Interface mutations in a minibinder designed against a TonB C-terminal domain protein

The target was a TonB C-terminal domain-containing protein from Prevotella lacticifex, and the sequence used may represent a single domain of it. The site centred on a helix in which hydrophobic side chains lay among lysines, with a strand and a loop nearby.

Target sequence: MDIAATGSLLYDDDHVEIQPSYPGGVDAFRSTLYKMLKESYTNIISETETIEVTIVIEKDGTASNINVDCRNKGWIPYVIKAIKAMPKWNPGLNSDYDPVRVKYEIGNIIG

Starting minibinder, 87 residues: SSEAMEFLLAFMPFWLDENRPELVAKYKNKDGTFTLSPSEKEEVKKQFAKLAKDKREEILAYFYDNYSEKIAKEIEKKLDELLKKYN

Modelled complex:
């Protein structure tokens, strides 16, 4: 059994037995993140801004490869910092119920 | 490559604020973000390059962890050009 090879695999969220989960669901994750940013940075976030987020949820539930797509790139370090400060996810599980790395589309966090 | 420099420019005041906040306090908006004039951008580049030379690997780890490998490699090139220019 090659733990290192299994550990390097990156799954799409529709290819795992159990999807990664966040307390209250992805909607709770998005609203918490938006609230953190809006309360801290009201002058920058407008109702017309789009901040699209995709992350990798690691085997330990931490977020990595935090891709942030937005017009104002000055937001990117702040979004990354906010995501890293949030609680861990429950990781995705493969068909053997082992934790795996999962690419997860959070989507637009505005609105 | 202009995108890579935009990402690096956006990072500089954030990183300076985390490591040497006194150097960027005068540029910091009330909401904690930065709006820099062209001359202020040049000053921030200079300050960043002087301090970042001893933190190169940590800075690159941030970019390789959070950006695509293609973009991170372009940012690495821009970072090294900047470090050479000011050191």
């Amino acid at each position: 059994m090659d733990i290192a090879a299994t550990g390097s695999l990156l799954y799409d969220d529709d290819h795992v037995e159990i999807q990664p989960s966040y307390p209250g669901g992805v909607d709770a994750f998005r609203s918490t993140l938006y609230k953190m940013l809006k309360e801290s940075y009201t002058n920058i976030i407008s109702e017309t801004e789009t901040i699209e987020v995709t992350i990798v949820i690691e085997k330990d539930g931490t977020a990595s490869n935090i891709n942030v797509d937005c017009r104002n790139k000055g937001w990117i370090p702040y979004v990354i910092k906010a995501i890293k400060a949030m609680p861990k996810w429950n990781p995705g599980l493969n068909s053997d119920y082992d934790p795996v790395r999962v690419k997860y589309e959070i989507g637009n966090i505005i609105g | 490559s202009s995108e890579a420099m935009e990402f690096l420019l956006a990072f500089m005041p954030f990183w300076l604020d985390e490591n040497r906040p006194e150097l960027v306090a005068k540029y910091k908006n009330k909401d904690g973000t930065f709006t820099l004039s062209p001359s202020e951008k040049e000053e921030v580049k200079k300050q960043f390059a002087k301090l970042a030379k001893d933190k190169r690997e940590e800075i690159l780890a941030y970019f390789y962890d959070n950006y695509s490998e293609k973009i991170a490699k372009e940012i690495e090139k821009k970072l090294d050009e900047l470090l050479k220019k000011y050191n």

In the starting model, helix 1 of the binder set Phe7 against target Lys73 and Ile76, Ala10 against Lys73, and Phe14 against Pro77, Tyr78 and Lys81, while its Glu18 formed a salt bridge with Lys81. From binder helix 4, Tyr62 and Asn66 rested on target Ile80, and Asp65 engaged Asn65 and Lys84. In a binder loop, Asp31 and Gly32 reached target Ile44 and Tyr78, respectively. All structures and binding effects described here were computed, and none was tested experimentally.

Round 1. Engineered into the starting design, the E3F mutation greatly loosened predicted binding and was dropped. Binder Glu3, in helix 1, had made no lasting contact with the target, and the phenylalanine variant could not be placed reliably. The contacts did not explain so large a loss.

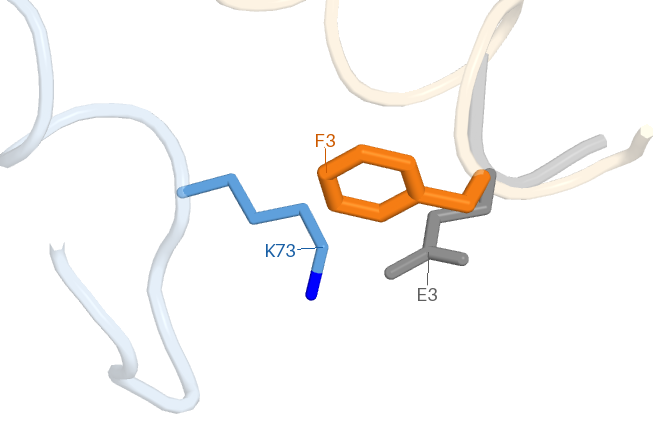
E3F superposed on the earlier pose near target Lys73, with the old side chain in gray, the new one in orange and the target in blue. The close-ups each come from a single predicted structure, whose polar contacts are dashed; some don't hold up in repeat predictions, and the text doesn't count them.

Round 2. With Y62W and D65E in place in helix 4, predicted binding was stronger than for the starting design, and both were carried forward. Binder Trp62 kept the tyrosine's contact with target Ile80 and extended to Pro77, as might suit a broader ring. Binder Asp65 had made a backbone hydrogen bond with target Asn65 and a salt bridge with Lys84, whereas Glu65 only grazed Ser64 and Asn65. This round alone could not assign the gain to either mutation.

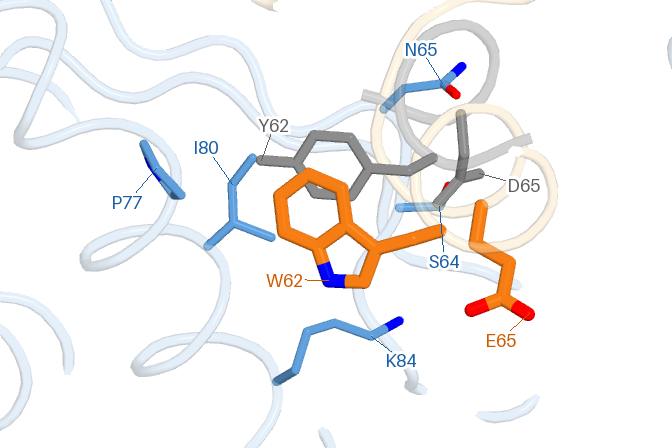
Y62W and D65E with target Ser64, Asn65, Pro77, Ile80 and Lys84.

Round 3. For F7W with N66V, the prediction was, in short, much worse binding, and neither was retained. Binder Phe7 had leaned on target Ile76, while binder Asn66 had paired its backbone with Asn65 and Ile66 and touched Ile80. The variant gave no dependable complex. Either the larger ring or a β-branched valine in helix 4 could have been responsible.

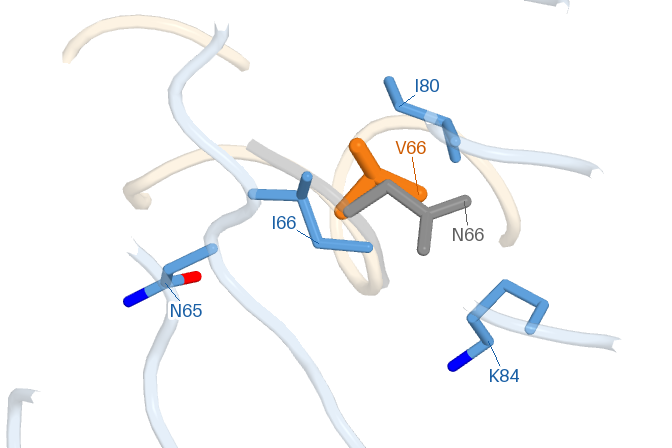
N66V superposed on the earlier pose, with target Asn65, Ile66, Ile80 and Lys84.

Round 4. For the E65D variant, modelled binding deteriorated, so Glu65 stayed. The binder's faint contact with target Ser64 and Asn65 gave way to a faint one with Lys84. Because Trp62 remained, this reversion isolated a preference for glutamate, whose extra methylene may have offered better reach at the same charge.

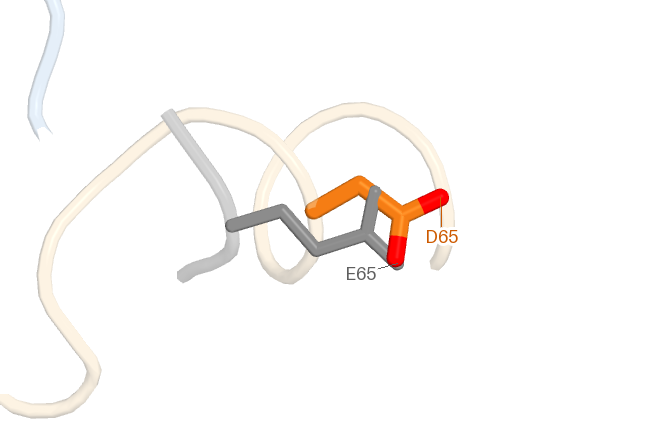
E65D, with no target residue near enough to be shown.

Round 5. When W62F and E65D were introduced into the best design so far, predicted binding declined steeply, and the pair was discarded. Binder Trp62 had covered target Pro77 and Ile80, and Glu65 had brushed the target strand, but the variant's placement was uncertain. The loss exceeded that from E65D alone, suggesting that phenylalanine covered this hydrophobic patch less well than tryptophan.

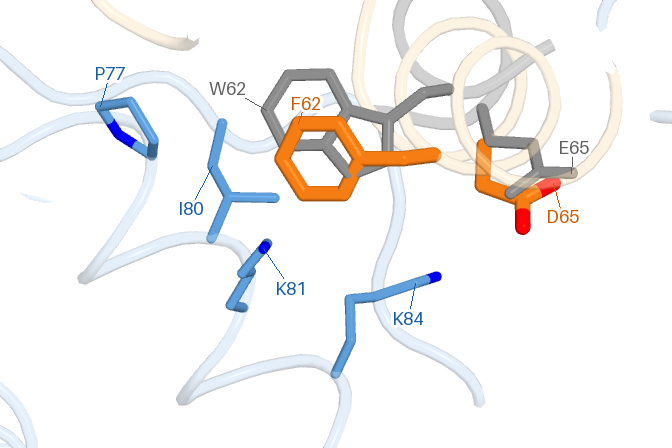
W62F and E65D with target Pro77, Ile80, Lys81 and Lys84.

Round 6. Following F7Y in helix 1, the target was expected to be bound better than by the best design so far, and the mutation was adopted. Binder Tyr7 retained the contact with target Ile76 and added Lys73, while binder Glu65 gained packing and hydrogen bonds with target Asn65. Binder Asn66 lost its backbone bond to Ile66, and binder Tyr67 left Ile80. A ring with a polar tip plausibly suited the boundary between an isoleucine and a lysine.

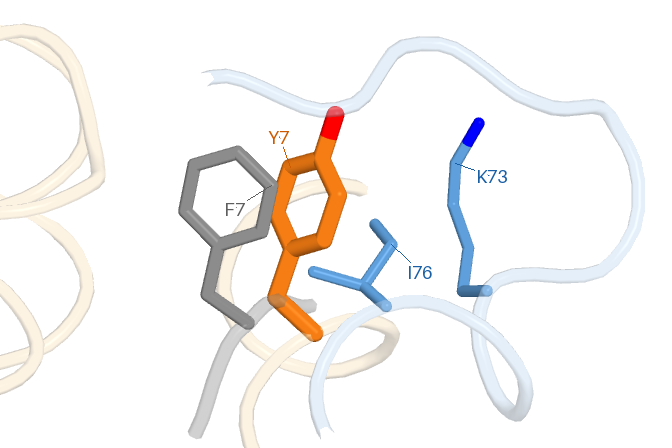
F7Y with target Lys73 and Ile76.

Round 7. Built into the best design so far, N66Y markedly loosened computed binding and was rejected. Binder Asn66 had touched target Ile80 and hydrogen-bonded through its side chain to the backbone of Ile66. Tyrosine lay against Ile66, Ile80 and Lys84 but bonded only through its own backbone, and hydrogen bonds from binder Asp31 to target Thr42 and from binder Glu65 to target Asn65 disappeared. The added bulk apparently did not repay the lost polar contacts.

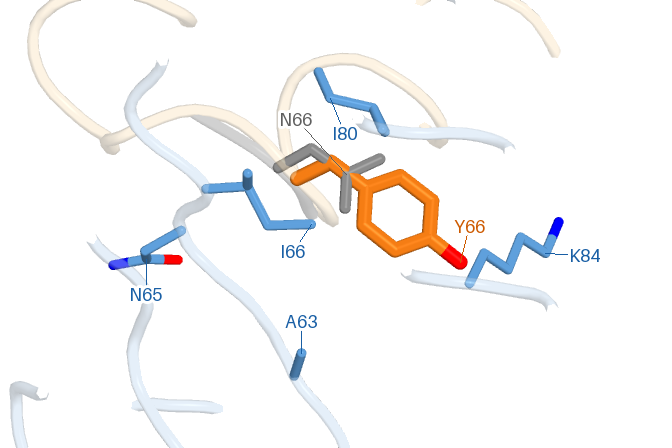
N66Y with target Ala63, Asn65, Ile66, Ile80 and Lys84, the old binder superposed on the new pose.

Round 8. With D31T in place in the binder loop, predicted binding was stronger, and this variant became the best design so far. Thr31 kept the aspartate's packing and backbone pairing with target Thr42, though not its side-chain hydrogen bond. The binder shifted: its Asn66 gained backbone pairing with Ile66 and contact with Lys84, and its Tyr67 returned to Ile80, while its Tyr7 left Lys73 and its Glu65 lost the bonds to Asn65. The benefit may have come from this resettling or from removing a charge at the interface.

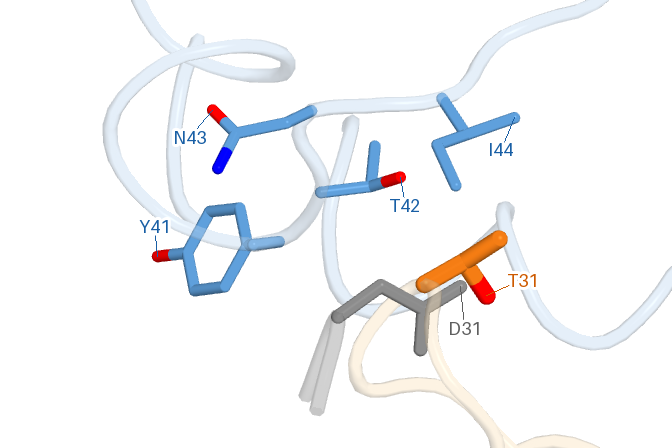
D31T with target Tyr41, Thr42, Asn43 and Ile44.

Round 9. The prediction for E69D, in brief, was little or no change, and Glu69 was kept. Neither acid at this helix 5 position engaged the target consistently. Elsewhere, binder Thr33 met target Gly74, while binder Ala10 left Lys73 and Thr31 lost its backbone pairing with Thr42, with no evident net effect.

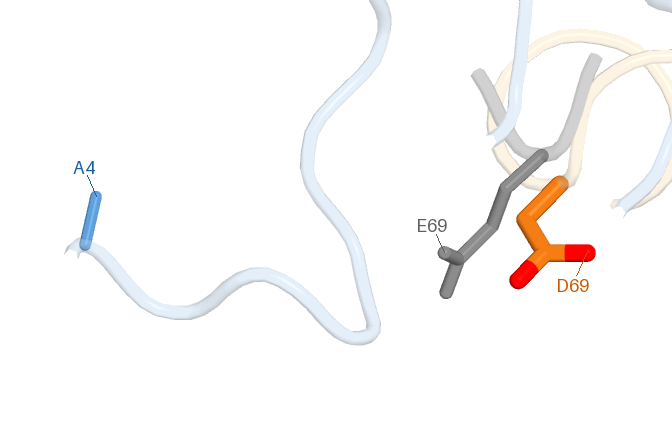
E69D with target Ala4.

Round 10. For the E69N variant, modelled binding persisted essentially unchanged, and the mutation was not taken up. Binder Asn69 likewise found no stable partner, although binder Thr31 picked up target Ile44. The charge at position 69 thus seemed to matter little.

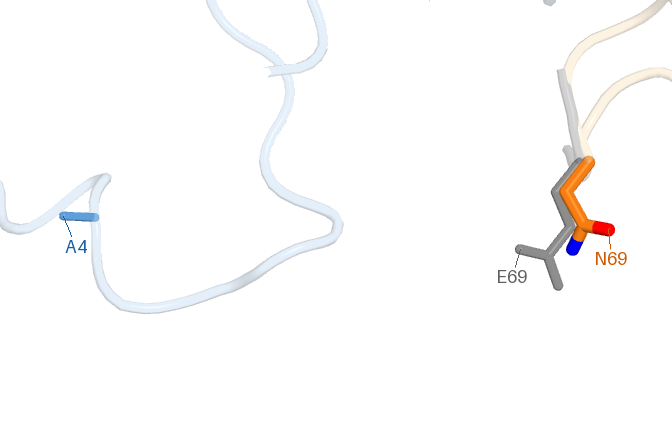
E69N with target Ala4.

Round 11. When K46E was introduced into helix 3, predicted binding held steady, and the design retained Lys46. Neither residue made sustained contact with the target, which probably explained why a charge reversal was tolerated. The contact of binder Ala10 with target Lys73 and the backbone pairing of binder Thr31 with Thr42 again lapsed without apparent cost.

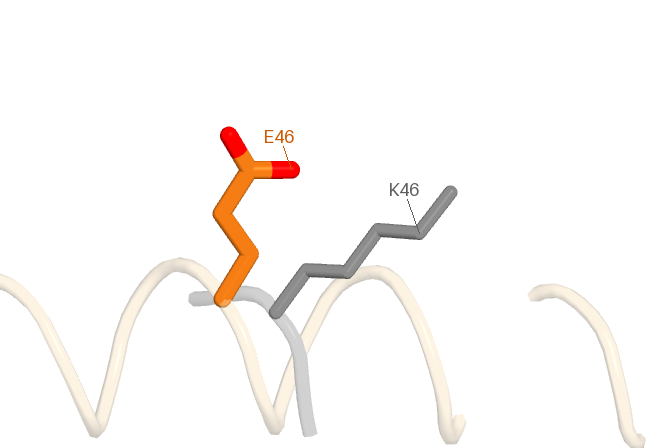
K46E, with no target residue within drawing distance.

Round 12. Following E18H in helix 1, the target was expected to be bound far worse, so Glu18 remained. Its salt bridge with target Lys81 became a hydrogen bond from histidine, and binder Thr31 lost its backbone pairing with Thr42. Since the latter loss had been tolerated before, the likelier cause was that a largely neutral imidazole could not complement the lysine's charge.

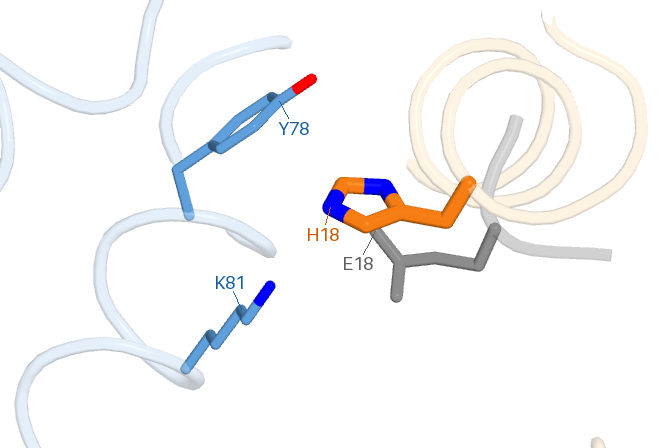
E18H with target Tyr78 and Lys81.

Round 13. Engineered into the best design so far, A61N roughly preserved predicted binding and was not carried forward. Although next to Trp62 in binder helix 4, neither alanine nor asparagine held any regular contact with the target. Only the backbone pairing of binder Thr31 with target Thr42 was lost.

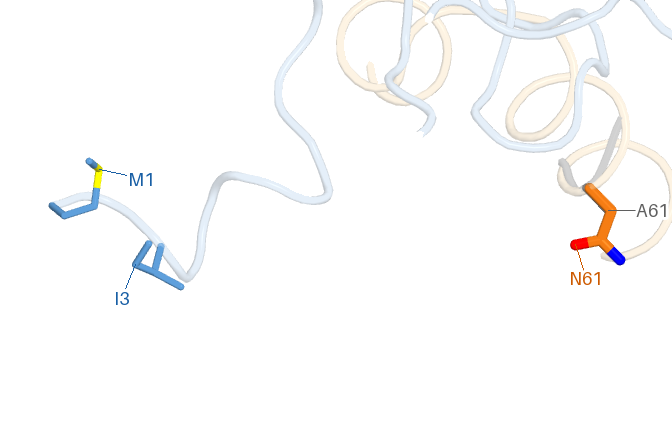
A61N with target Met1 and Ile3.

Round 14. With A10L in place in helix 1, computed binding was far weaker, and the mutation was set aside. Binder Ala10 had sat against target Lys73, whereas the leucine variant had no well-defined position on the target. A branched side chain may have been too bulky for a space that accommodated a methyl group.

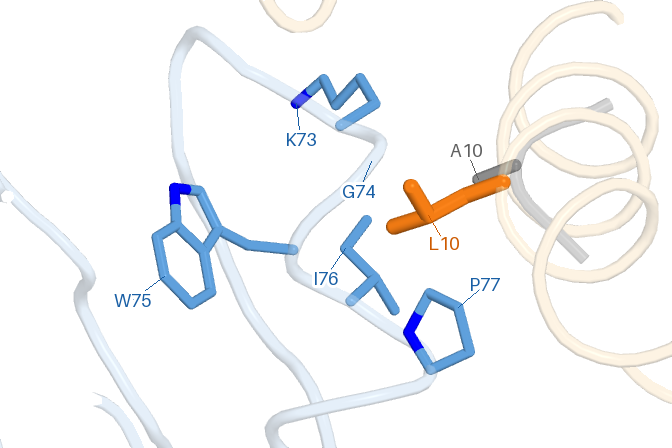
A10L superposed on the earlier pose, with target Lys73, Gly74, Trp75, Ile76 and Pro77.

Round 15. Put briefly, F14L was predicted to bind much worse, and Phe14 was kept. Leucine at this helix 1 position met the same target residues, Pro77, Tyr78 and Lys81, but the binder adopted a different orientation. A flat aromatic face, which fits well against proline and the aliphatic part of lysine, may have seated the helix in a way that leucine could not.

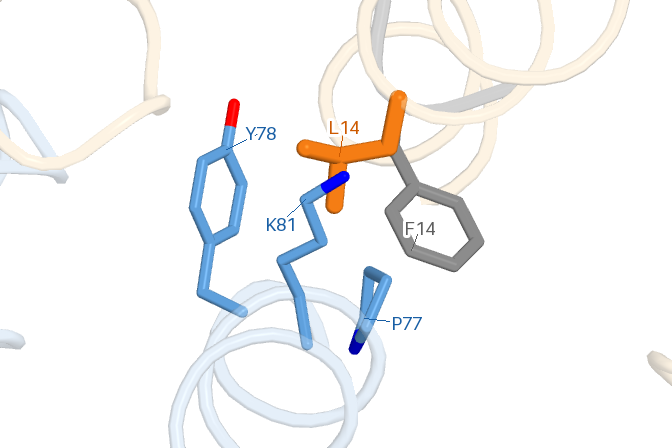
F14L with target Pro77, Tyr78 and Lys81, the old binder superposed on the new pose.

Round 16. For the A10M variant, modelled binding deteriorated, and Ala10 stayed. Instead of touching target Lys73, binder Met10 lay on Gly74 and Trp75 and hydrogen-bonded through its backbone to Tyr78. The binder moved, losing the packing of its Tyr7 on Ile76, the backbone pairing of its Thr31 with Thr42 and a salt bridge from its Glu65 to Lys84. Flexible methionine seemed easier to accommodate than leucine, yet still too large.

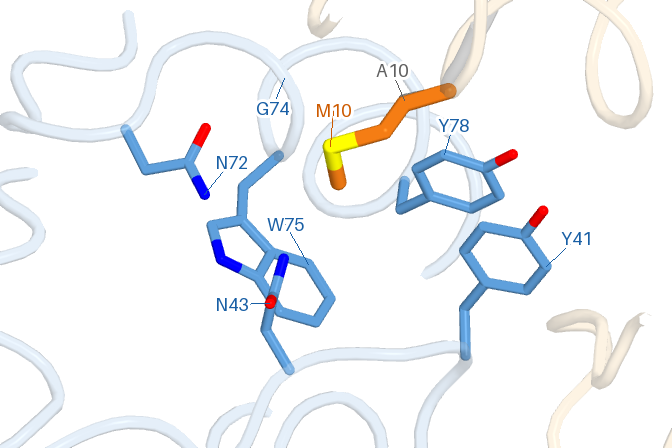
A10M with target residues including Gly74, Trp75 and Tyr78, the old binder superposed on the new pose.

Round 17. When P13L was introduced into helix 1, predicted binding improved, and the mutation was retained. Binder Pro13 had lacked a consistent contact, and Leu13 only skimmed target Tyr78. Along the same helix, however, Tyr7 regained target Lys73, Asp17 hydrogen-bonded to Tyr78 and Glu18 settled against Lys81. Binder Thr31 and Asn66 lost their backbone pairings, and Asn66 left target Lys84. Because proline interrupts helical hydrogen bonding, its removal may have helped the helix present neighbouring side chains.

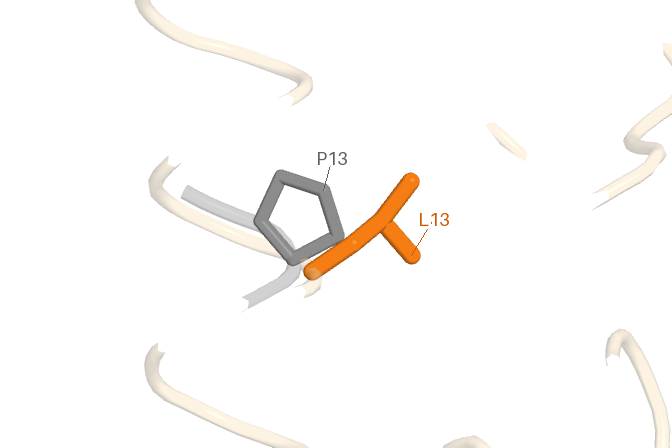
P13L, with no target residue close enough to appear.

Round 18. Following F14M, the target was expected to be bound far worse than by the best design so far, and the mutation was discarded. Binder Phe14 had rested on target Pro77, Tyr78 and Lys81, whereas methionine yielded no reliable arrangement of the complex. Together with F14L, this suggested that hydrophobicity without the ring was insufficient.

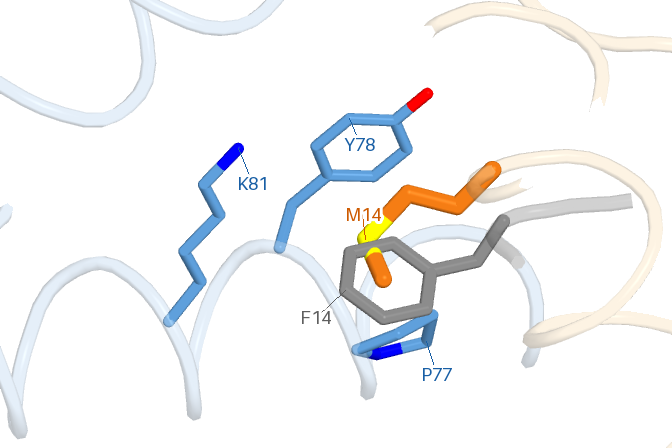
F14M with target Pro77, Tyr78 and Lys81.

The best design overall came from round 17 and carried F7Y, P13L, D31T, Y62W and D65E. It was predicted to bind far better than the starting design, and its interface was modelled with confidence.

Final sequence: SSEAMEYLLAFMLFWLDENRPELVAKYKNKTGTFTLSPSEKEEVKKQFAKLAKDKREEILAWFYENYSEKIAKEIEKKLDELLKKYN

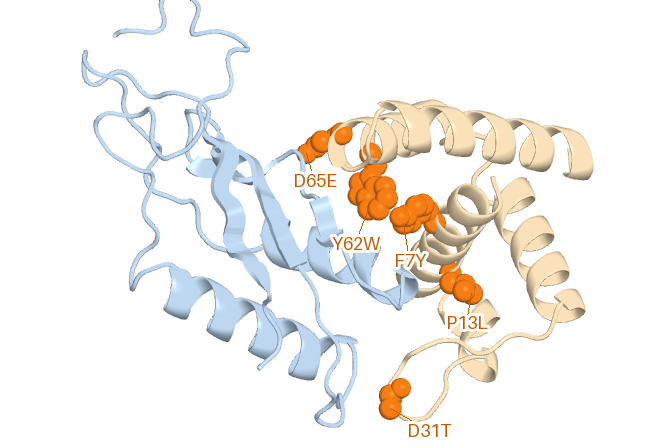
The final complex, with the target in pale blue, the binder in pale orange and the side chains that differ from the start as orange spheres.

Taken together, the predictions favoured a binder that covered the target's Ile76, Pro77, Tyr78 and Ile80 with aromatic rings and met Lys81 and Lys84 with acids. On binder helix 1, this meant tyrosine at position 7, a small residue at 10, phenylalanine at 14 and glutamate at 18, with leucine preferred to proline at 13 and Asp17 bonding to target Tyr78. On helix 4, it meant tryptophan at 62, glutamate at 65 to reach target Asn65 and Lys84, and asparagine at 66 to bond with the backbone of target Ile66. Threonine was preferred to aspartate at loop position 31, beside target Thr42, whereas binder positions 46, 61 and 69 were indifferent to the mutations tried. The predictions disfavoured bulk at 10, non-aromatic replacements at 14, loss of the charge at 18, a smaller ring at 62, a shorter acid at 65, a large ring at 66 and, for reasons the contacts did not reveal, phenylalanine at 3.